# Editing a nanobody against a Thermoprotei thioesterase

An arginine projecting from a helix marked the centre of the site on the target, a thioesterase superfamily protein from Thermoprotei. The starting nanobody met it with both acidic and hydrophobic side chains. Nothing was measured in a laboratory: every structure was predicted, and each effect was judged from the computed interface.

Target sequence: MSIRVGLRREMDYVVSENDAPKFLLDKGVGVLSTPRMIALMEGNSKRLLDQFLGEEYTSVGIHVDVYHKAPAPVGSRVKFVSEIIEVKKNKVLFKVKCVLNDIVVGEGIHERAIVSWNKFIEHVKKIMGK

Starting nanobody: QVQLVESGGGLAKPGGSLRLSCVATGTFYNIEVMGWYRQAPGKDRELVAEISSDRITNYADSVKGRFTISRDDAKNAVYLQMSDLKSEDTAVYYCNIFDDYGGGGFDISRTYWGQGTRVTVSS

Structure prediction before any mutation:
Amino acid sequence: MSIRVGLRREMDYVVSENDAPKFLLDKGVGVLSTPRMIALMEGNSKRLLDQFLGEEYTSVGIHVDVYHKAPAPVGSRVKFVSEIIEVKKNKVLFKVKCVLNDIVVGEGIHERAIVSWNKFIEHVKKIMGK
Amino acid sequence: QVQLVESGGGLAKPGGSLRLSCVATGTFYNIEVMGWYRQAPGKDRELVAEISSDRITNYADSVKGRFTISRDDAKNAVYLQMSDLKSEDTAVYYCNIFDDYGGGGFDISRTYWGQGTRVTVSS
């Protein structure tokens, strides 16, 4: 039971109006925004790691490099795929993709760092001066 | 503290049915996803089924058409109705909750796990 290259997670998702830029909704043509696509890619990748992590650990995103290649209209059922392509110490590199049927809506890479939940919170408190 | 308590596991014969229940207690921000994972000896923990707050479901291919997931937000509970059970369904089943803190660039949402309930399917 270990985090390793080749592990992948798929997630079906239905694009909602909350995922679309308001100015496009006002024109009757809602589509999945780039920031939301990236957030969903990150979430799917985090959840893949969570499958193997205990509650003492989490992961935080440290890199995103993706292209948004095609629109996904509100109501579309898309699929997010995250696959681990490199593991180095506490860092995990993912290939990430969002597809609508056979169309690649977006793809790229994402990197996460595995951290202790408590140590991360303590670190943030120090930055805040607490 | 957050605590997830599973129930409903046990022994079943091939073709039989079981219903798993999980009740979550504690303080949550926004329970976005609830689900079930399973782990057989010597294998990775794998997704069985999950359900979002807006009722989008995801099922492992091996259980589609046989298992049904549902959730009750008033009780913070998730259920797995297992039908047409097979020997390959034998595993420890873990309840899972994804509590979404609404994070931006740092996705610091929390995942919680139950202690597991054993399901054994044997002739």

Residues are numbered sequentially along each chain, not by an antibody scheme. Each mutant was made from, and compared with, the best design so far, called the incumbent.

## Asn96Tyr, Phe106Leu and Arg110Tyr

Combining Asn96Tyr, Phe106Leu and Arg110Tyr in CDR3 sent computed binding sharply down. Asn96 had grazed target Arg47, the central arginine, and Phe106 had rested on target Val60 and Phe120. Arg110 had hydrogen-bonded to the target's Glu55 backbone and lain against its Trp117. The mutant could not be placed reliably, and no single edit could be blamed.

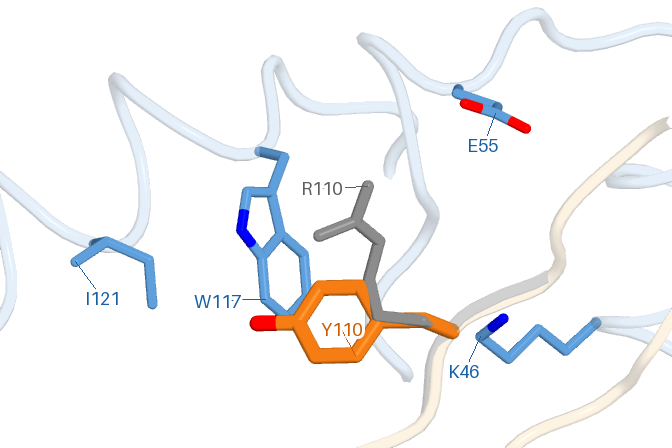
Arg110Tyr laid onto the earlier pose, with the old side chain gray, the new one orange, and target Lys46, Glu55, Trp117 and Ile121 blue. In every panel, a dashed line is a polar contact in that particular model; the discussion ignores those that don't recur across predictions.

## Glu50Ser, Ser109Lys and Tyr112Trp

The mutant carrying Glu50Ser, Ser109Lys and Tyr112Trp ranked far worse, and its pose was uncertain. Glu50 in CDR2 had formed salt bridges with target Arg9 and Arg47, which serine cannot do. In CDR3, the Ser109 backbone had bonded to target Lys46, and Tyr112 had brushed target Glu55. Removing an acid and adding a base may both have suited this positive surface poorly.

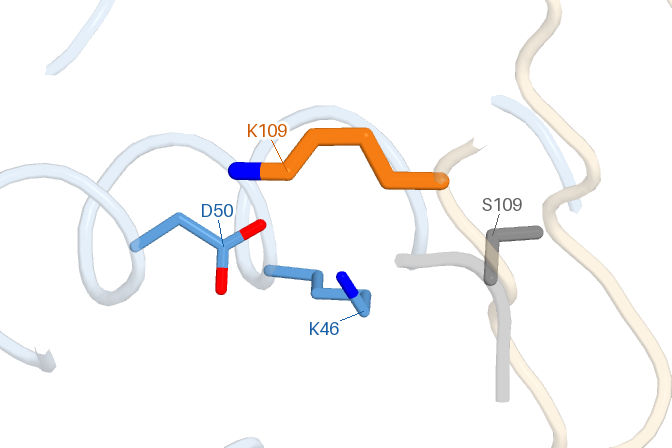
Ser109Lys beside target Lys46 and Asp50.

## Arg110His

Arg110His was predicted to diminish binding. No dependable pose emerged, perhaps because the shorter histidine could not both reach the target's Glu55 backbone and cover its Trp117.

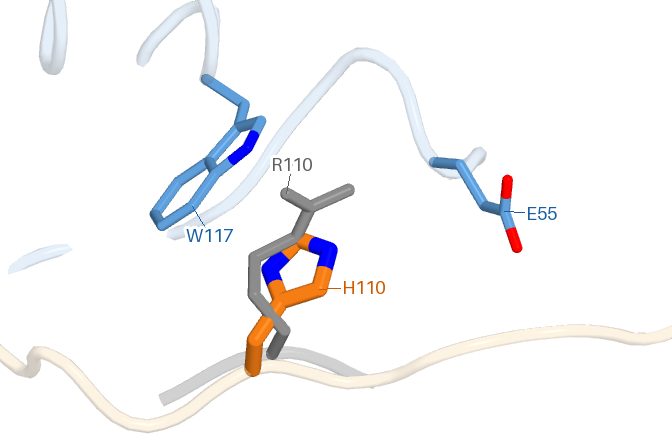
Arg110His with target Glu55 and Trp117.

## Ile108Gly

Ile108Gly left computed binding about level. This CDR3 position lost its contact with target Trp117 and Phe120, while binder Ile56 gained one with target Asp12. The isoleucine's packing appeared dispensable, but the edit was not kept.

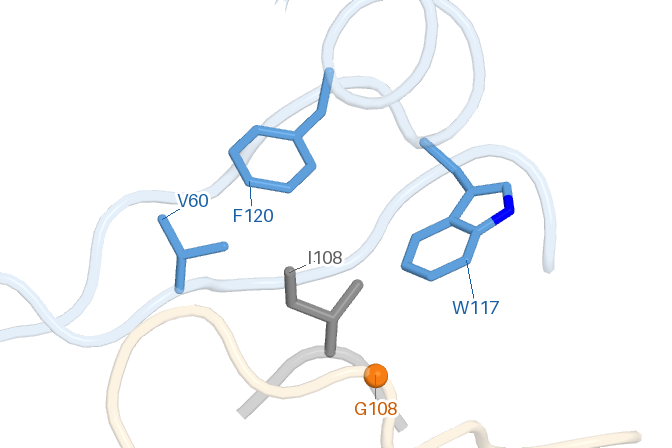
Ile108Gly near target Val60, Trp117 and Phe120.

## Asp107Ser

With Asp107Ser, the design ranked about the same, and the incumbent stayed. The CDR3 aspartate had only skimmed target Gly43, Lys46, Ser59 and Arg112, and serine still skimmed the last two. The charge probably contributed little in this pose.

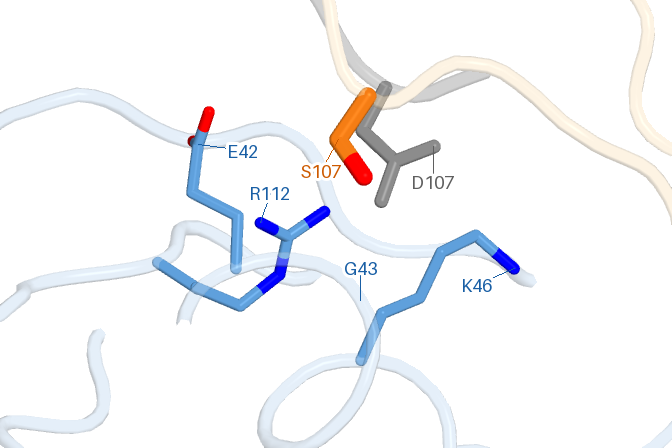
Asp107Ser with target Glu42, Gly43, Lys46 and Arg112.

## Glu50Lys, Phe98Leu and Phe106Ile

Together, Glu50Lys, Phe98Leu and Phe106Ile made the nanobody much less likely to bind, by the model. No credible pose was found. Lysine reversed the charge facing target Arg9 and Arg47, a plausible source of repulsion. However, the rings that had lain on target Arg47 (Phe98) and on target Val60 and Phe120 (Phe106) were removed too.

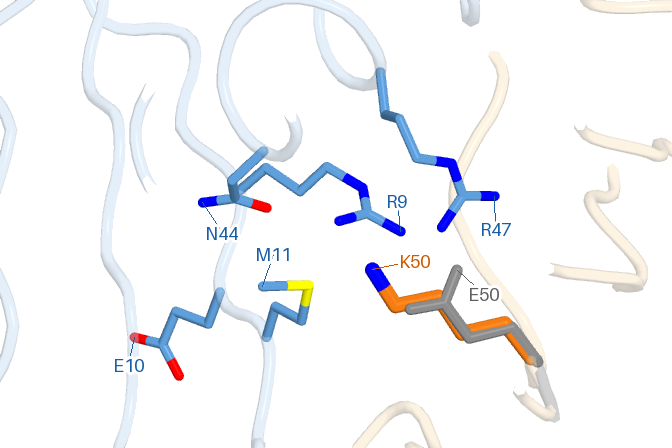
Glu50Lys laid onto the earlier pose, with target Arg9, Glu10, Met11, Asn44 and Arg47.

## Arg110Gln

Arg110Gln was predicted to destabilize the complex severely, and left the pose unresolved. Glutamine can donate hydrogen bonds, so its failure suggested that arginine's length or charge mattered beside target Glu55 and Trp117.

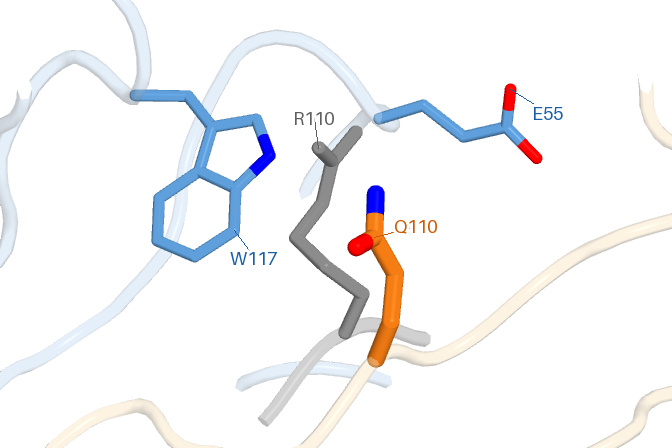
Arg110Gln with target Glu55 and Trp117.

## Asn30Ser, Val33Phe and Ser109Gly

Computed binding went up with Asn30Ser, Val33Phe and Ser109Gly, and this mutant became the incumbent. In CDR1, position 30 made no lasting contact either way, while Phe33 put a ring against target Arg47 where valine had been. Gly109 kept the backbone bond to target Lys46.

Elsewhere, the backbones of binder Gly103 and Gly104 bonded to target Arg36, and framework Arg45 reached target Met1. Binder Phe106 and Ile108 left target Phe120 and Trp117, respectively. Better cover of the arginine or a more flexible CDR3 could have helped, but neither was tested alone.

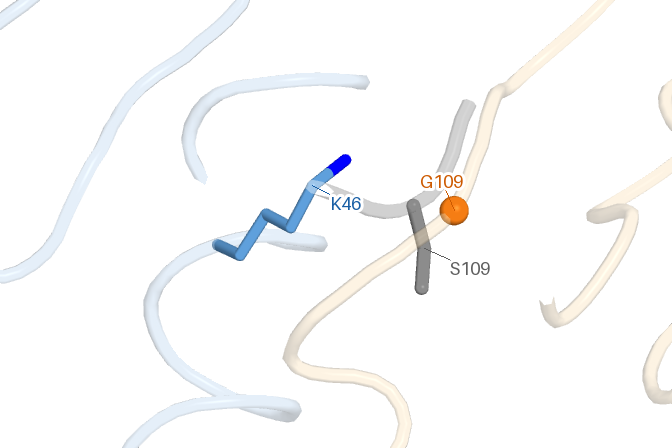
Ser109Gly beside target Lys46.

## Asp107Ser with Ser30, Phe33 and Gly109

On this incumbent, Asp107Ser had essentially no effect on computed binding and was set aside. Serine kept the aspartate's contact with target Glu42 without the opposing like charge. Any relief may have been offset by loss of the bond from binder Gly103 to target Arg36.

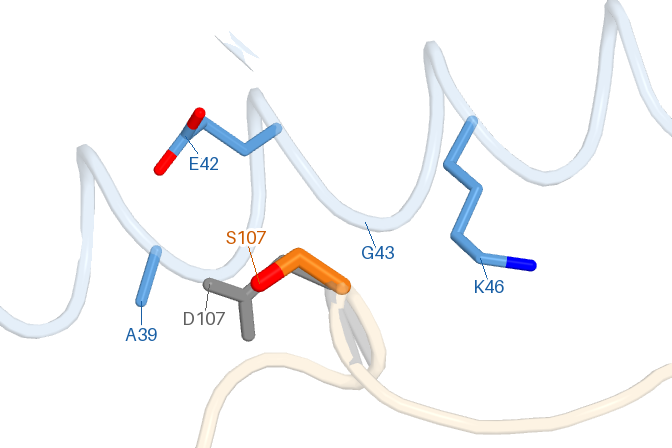
Asp107Ser with target Ala39, Glu42, Gly43 and Lys46.

## Glu50Asn

Glu50Asn caused a steep fall in computed binding, and the nanobody could no longer be positioned with confidence. This edit isolated the position: a shorter, neutral amide apparently could not replace the carboxylate paired with target Arg9 and Arg47.

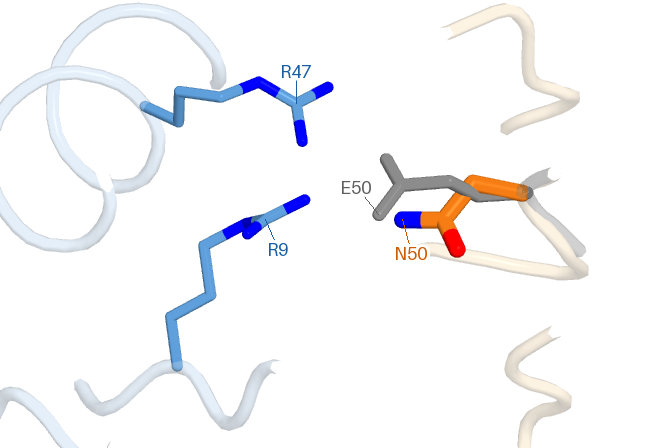
Glu50Asn laid onto the earlier pose, with target Arg9 and Arg47.

## Phe33Tyr

The Phe33Tyr mutant ranked worse. Its ring still lay on target Arg47, but the binder lost its Arg45 contact with target Met1 and its glycine bonds to target Arg36. The added hydroxyl may have disturbed the fit.

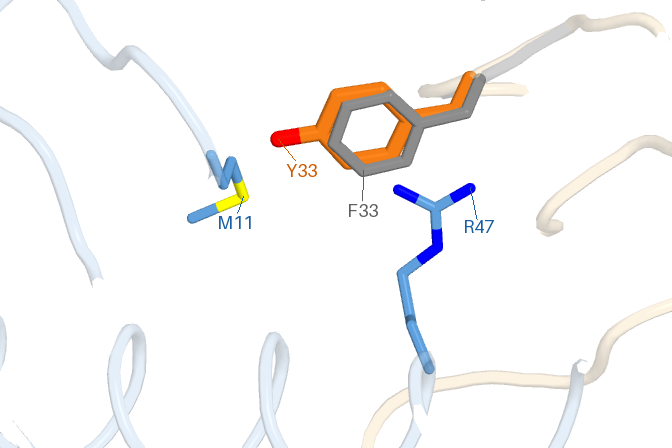
Phe33Tyr with target Met11 and Arg47.

## Asn96Asp

Asn96Asp was predicted neither to boost nor to diminish binding, and was not retained. Like asparagine, aspartate only grazed target Arg47, so the new charge was probably too peripheral to help.

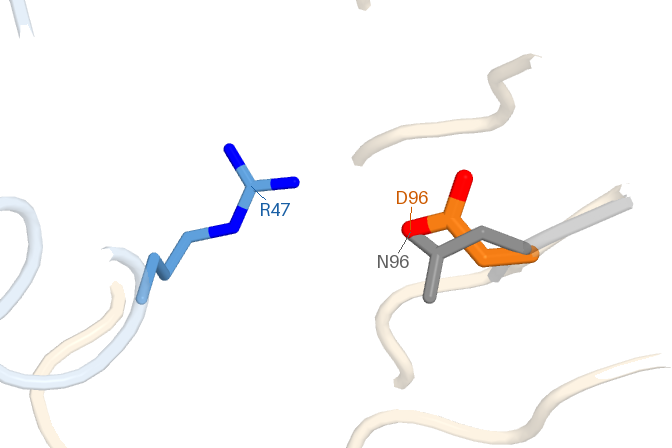
Asn96Asp near target Arg47.

## Thr111Asn

By the model, Thr111Asn made binding less likely. At this CDR3 position, asparagine preserved threonine's packing and hydrogen bond with target Asp50 and added a bond to target Arg47. Binder Gly103 lost its bond to target Arg36, but that had been tolerated with Asp107Ser. The contacts did not explain the decline.

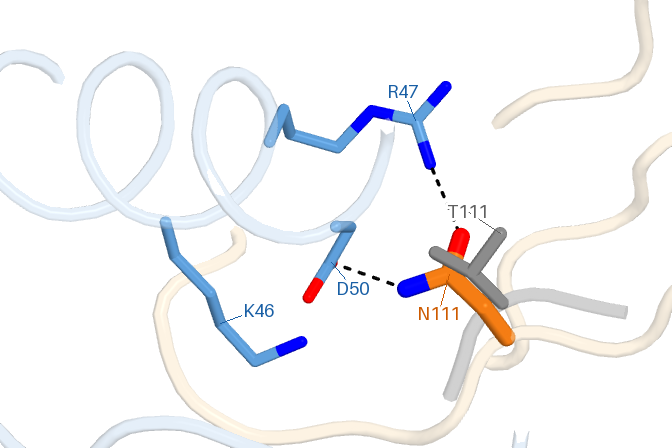
Thr111Asn with target Lys46, Arg47 and Asp50.

## Thr57Lys, Arg110Ala and Tyr112Phe

Thr57Lys, Arg110Ala and Tyr112Phe were together predicted to diminish binding greatly. Positions 57 (CDR2) and 112 lost faint contacts with target Arg77 and Glu55, respectively. Ala110 gave up the arginine's hold on target Glu55 and Trp117 and merely brushed target Lys46. The pose shifted, and new contacts, including a salt bridge from binder Asp100 to target Arg36, did not compensate. The earlier single edits made loss of Arg110 the likeliest cause.

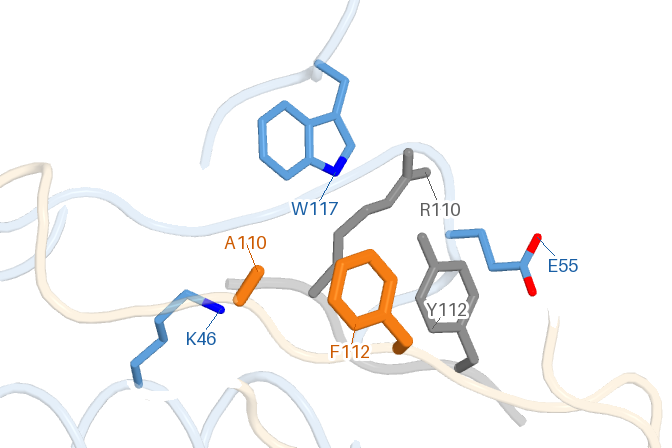
Arg110Ala and Tyr112Phe with target Lys46, Glu55 and Trp117.

## Gly104Trp

Computed binding went down with Gly104Trp. The CDR3 backbone bonds to target Arg36 disappeared, the pose moved, and the indole made only glancing contact with target Ala39 and Glu42. The loop may have depended on glycine's small size or flexibility.

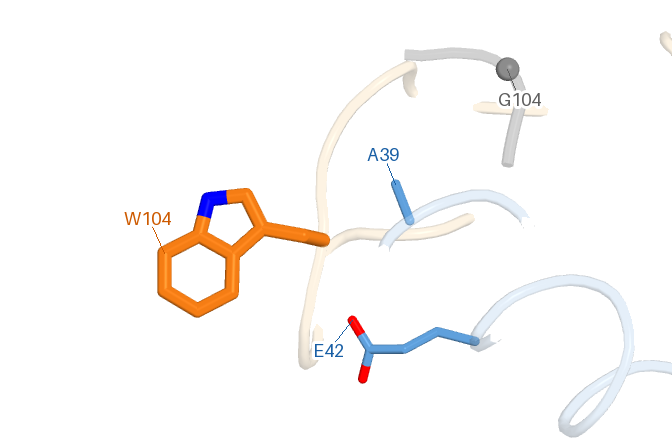
Gly104Trp near target Ala39 and Glu42, with the old binder laid onto the new pose.

## Phe98Pro

Phe98Pro was predicted to destabilize the complex. Proline still touched target Arg47, and binder Phe106 returned to target Val60 and Phe120, but the glycine bonds to target Arg36 were lost. Proline offers less surface than phenylalanine and constrains the backbone, and either could have been costly.

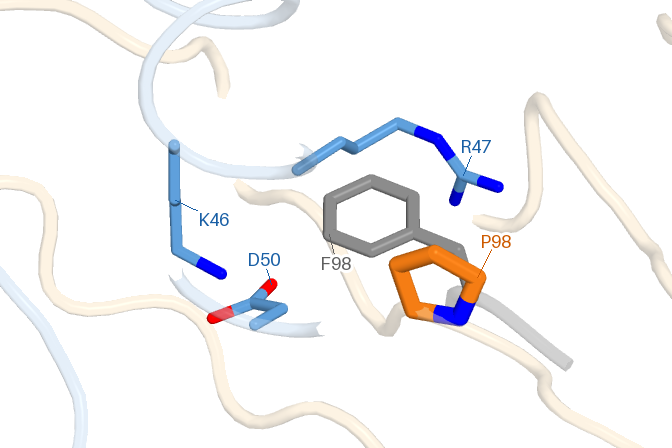
Phe98Pro with target Lys46, Arg47 and Asp50.

## Phe98Trp

Phe98Trp was predicted to stabilize the complex and was carried forward. The indole extended the contact from target Arg47 to Gly43 and Lys46 along the same helix. As the pose shifted, binder Glu32 met target Tyr13, binder Phe33 reached target Met11, and framework Asp44 bonded to target Ser2. The glycine bonds to target Arg36 vanished here too, so they were evidently not essential. A broad aromatic face probably suited the long basic side chains of this helix.

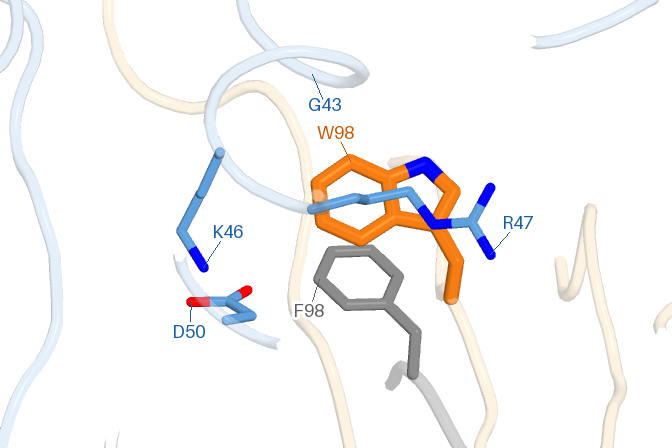
Phe98Trp with target Gly43, Lys46, Arg47 and Asp50.

## Asp100Leu

Asp100Leu was predicted to boost binding and was kept. This CDR3 position exchanged a salt bridge with target Arg36 for hydrophobic packing on target Tyr13. Binder Tyr101 now hydrogen-bonded to that arginine, while binder Asp107 lay against target Lys46 and formed a salt bridge with target Arg112. The gain may have come from covering the tyrosine while Arg36 still had a polar partner.

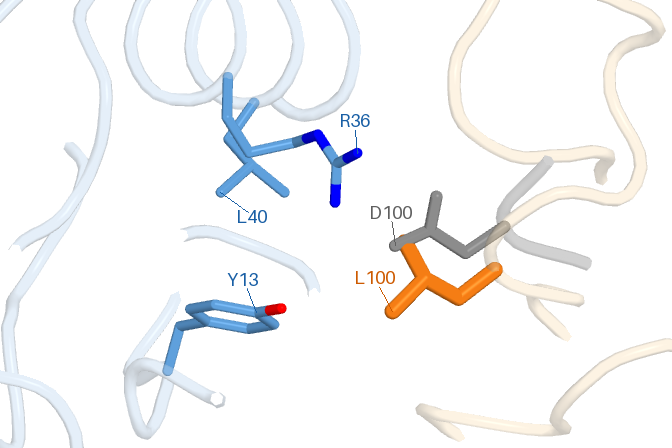
Asp100Leu with target Tyr13, Arg36 and Leu40.

## The final design

The best design carried Asn30Ser, Val33Phe, Phe98Trp, Asp100Leu and Ser109Gly. It ranked far better than the start, and its interface was predicted with confidence.

Final nanobody: QVQLVESGGGLAKPGGSLRLSCVATGTFYSIEFMGWYRQAPGKDRELVAEISSDRITNYADSVKGRFTISRDDAKNAVYLQMSDLKSEDTAVYYCNIWDLYGGGGFDIGRTYWGQGTRVTVSS

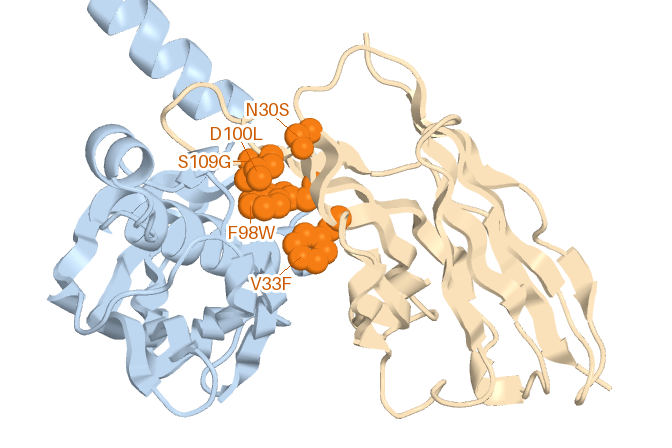
The final complex, with the target pale blue, the binder pale orange and the side chains that differ from the start as orange spheres.

## What this target wants from a binder

The predictions favored a binder built around target Arg47, with Glu50 pairing with it and target Arg9, and with Phe33 and Trp98 packed against it. They also favored hydrophobic Leu100 on target Tyr13 and the small, polar Thr111 at target Asp50. Arginine was preferred at binder position 110, although it was not among the final design's main contacts. Framework Tyr37, Asp44 and Arg45 engaged target Gln51 and Phe52 but were never varied. Binder Asp107 and Ile108 tolerated edits earlier, before they had acquired their final contacts.

The predictions argued against replacing binder Glu50 or Arg110, and against tyrosine at 33, proline at 98, tryptophan at 104 and asparagine at 111. An added charge or hydrogen bond did not by itself improve computed binding.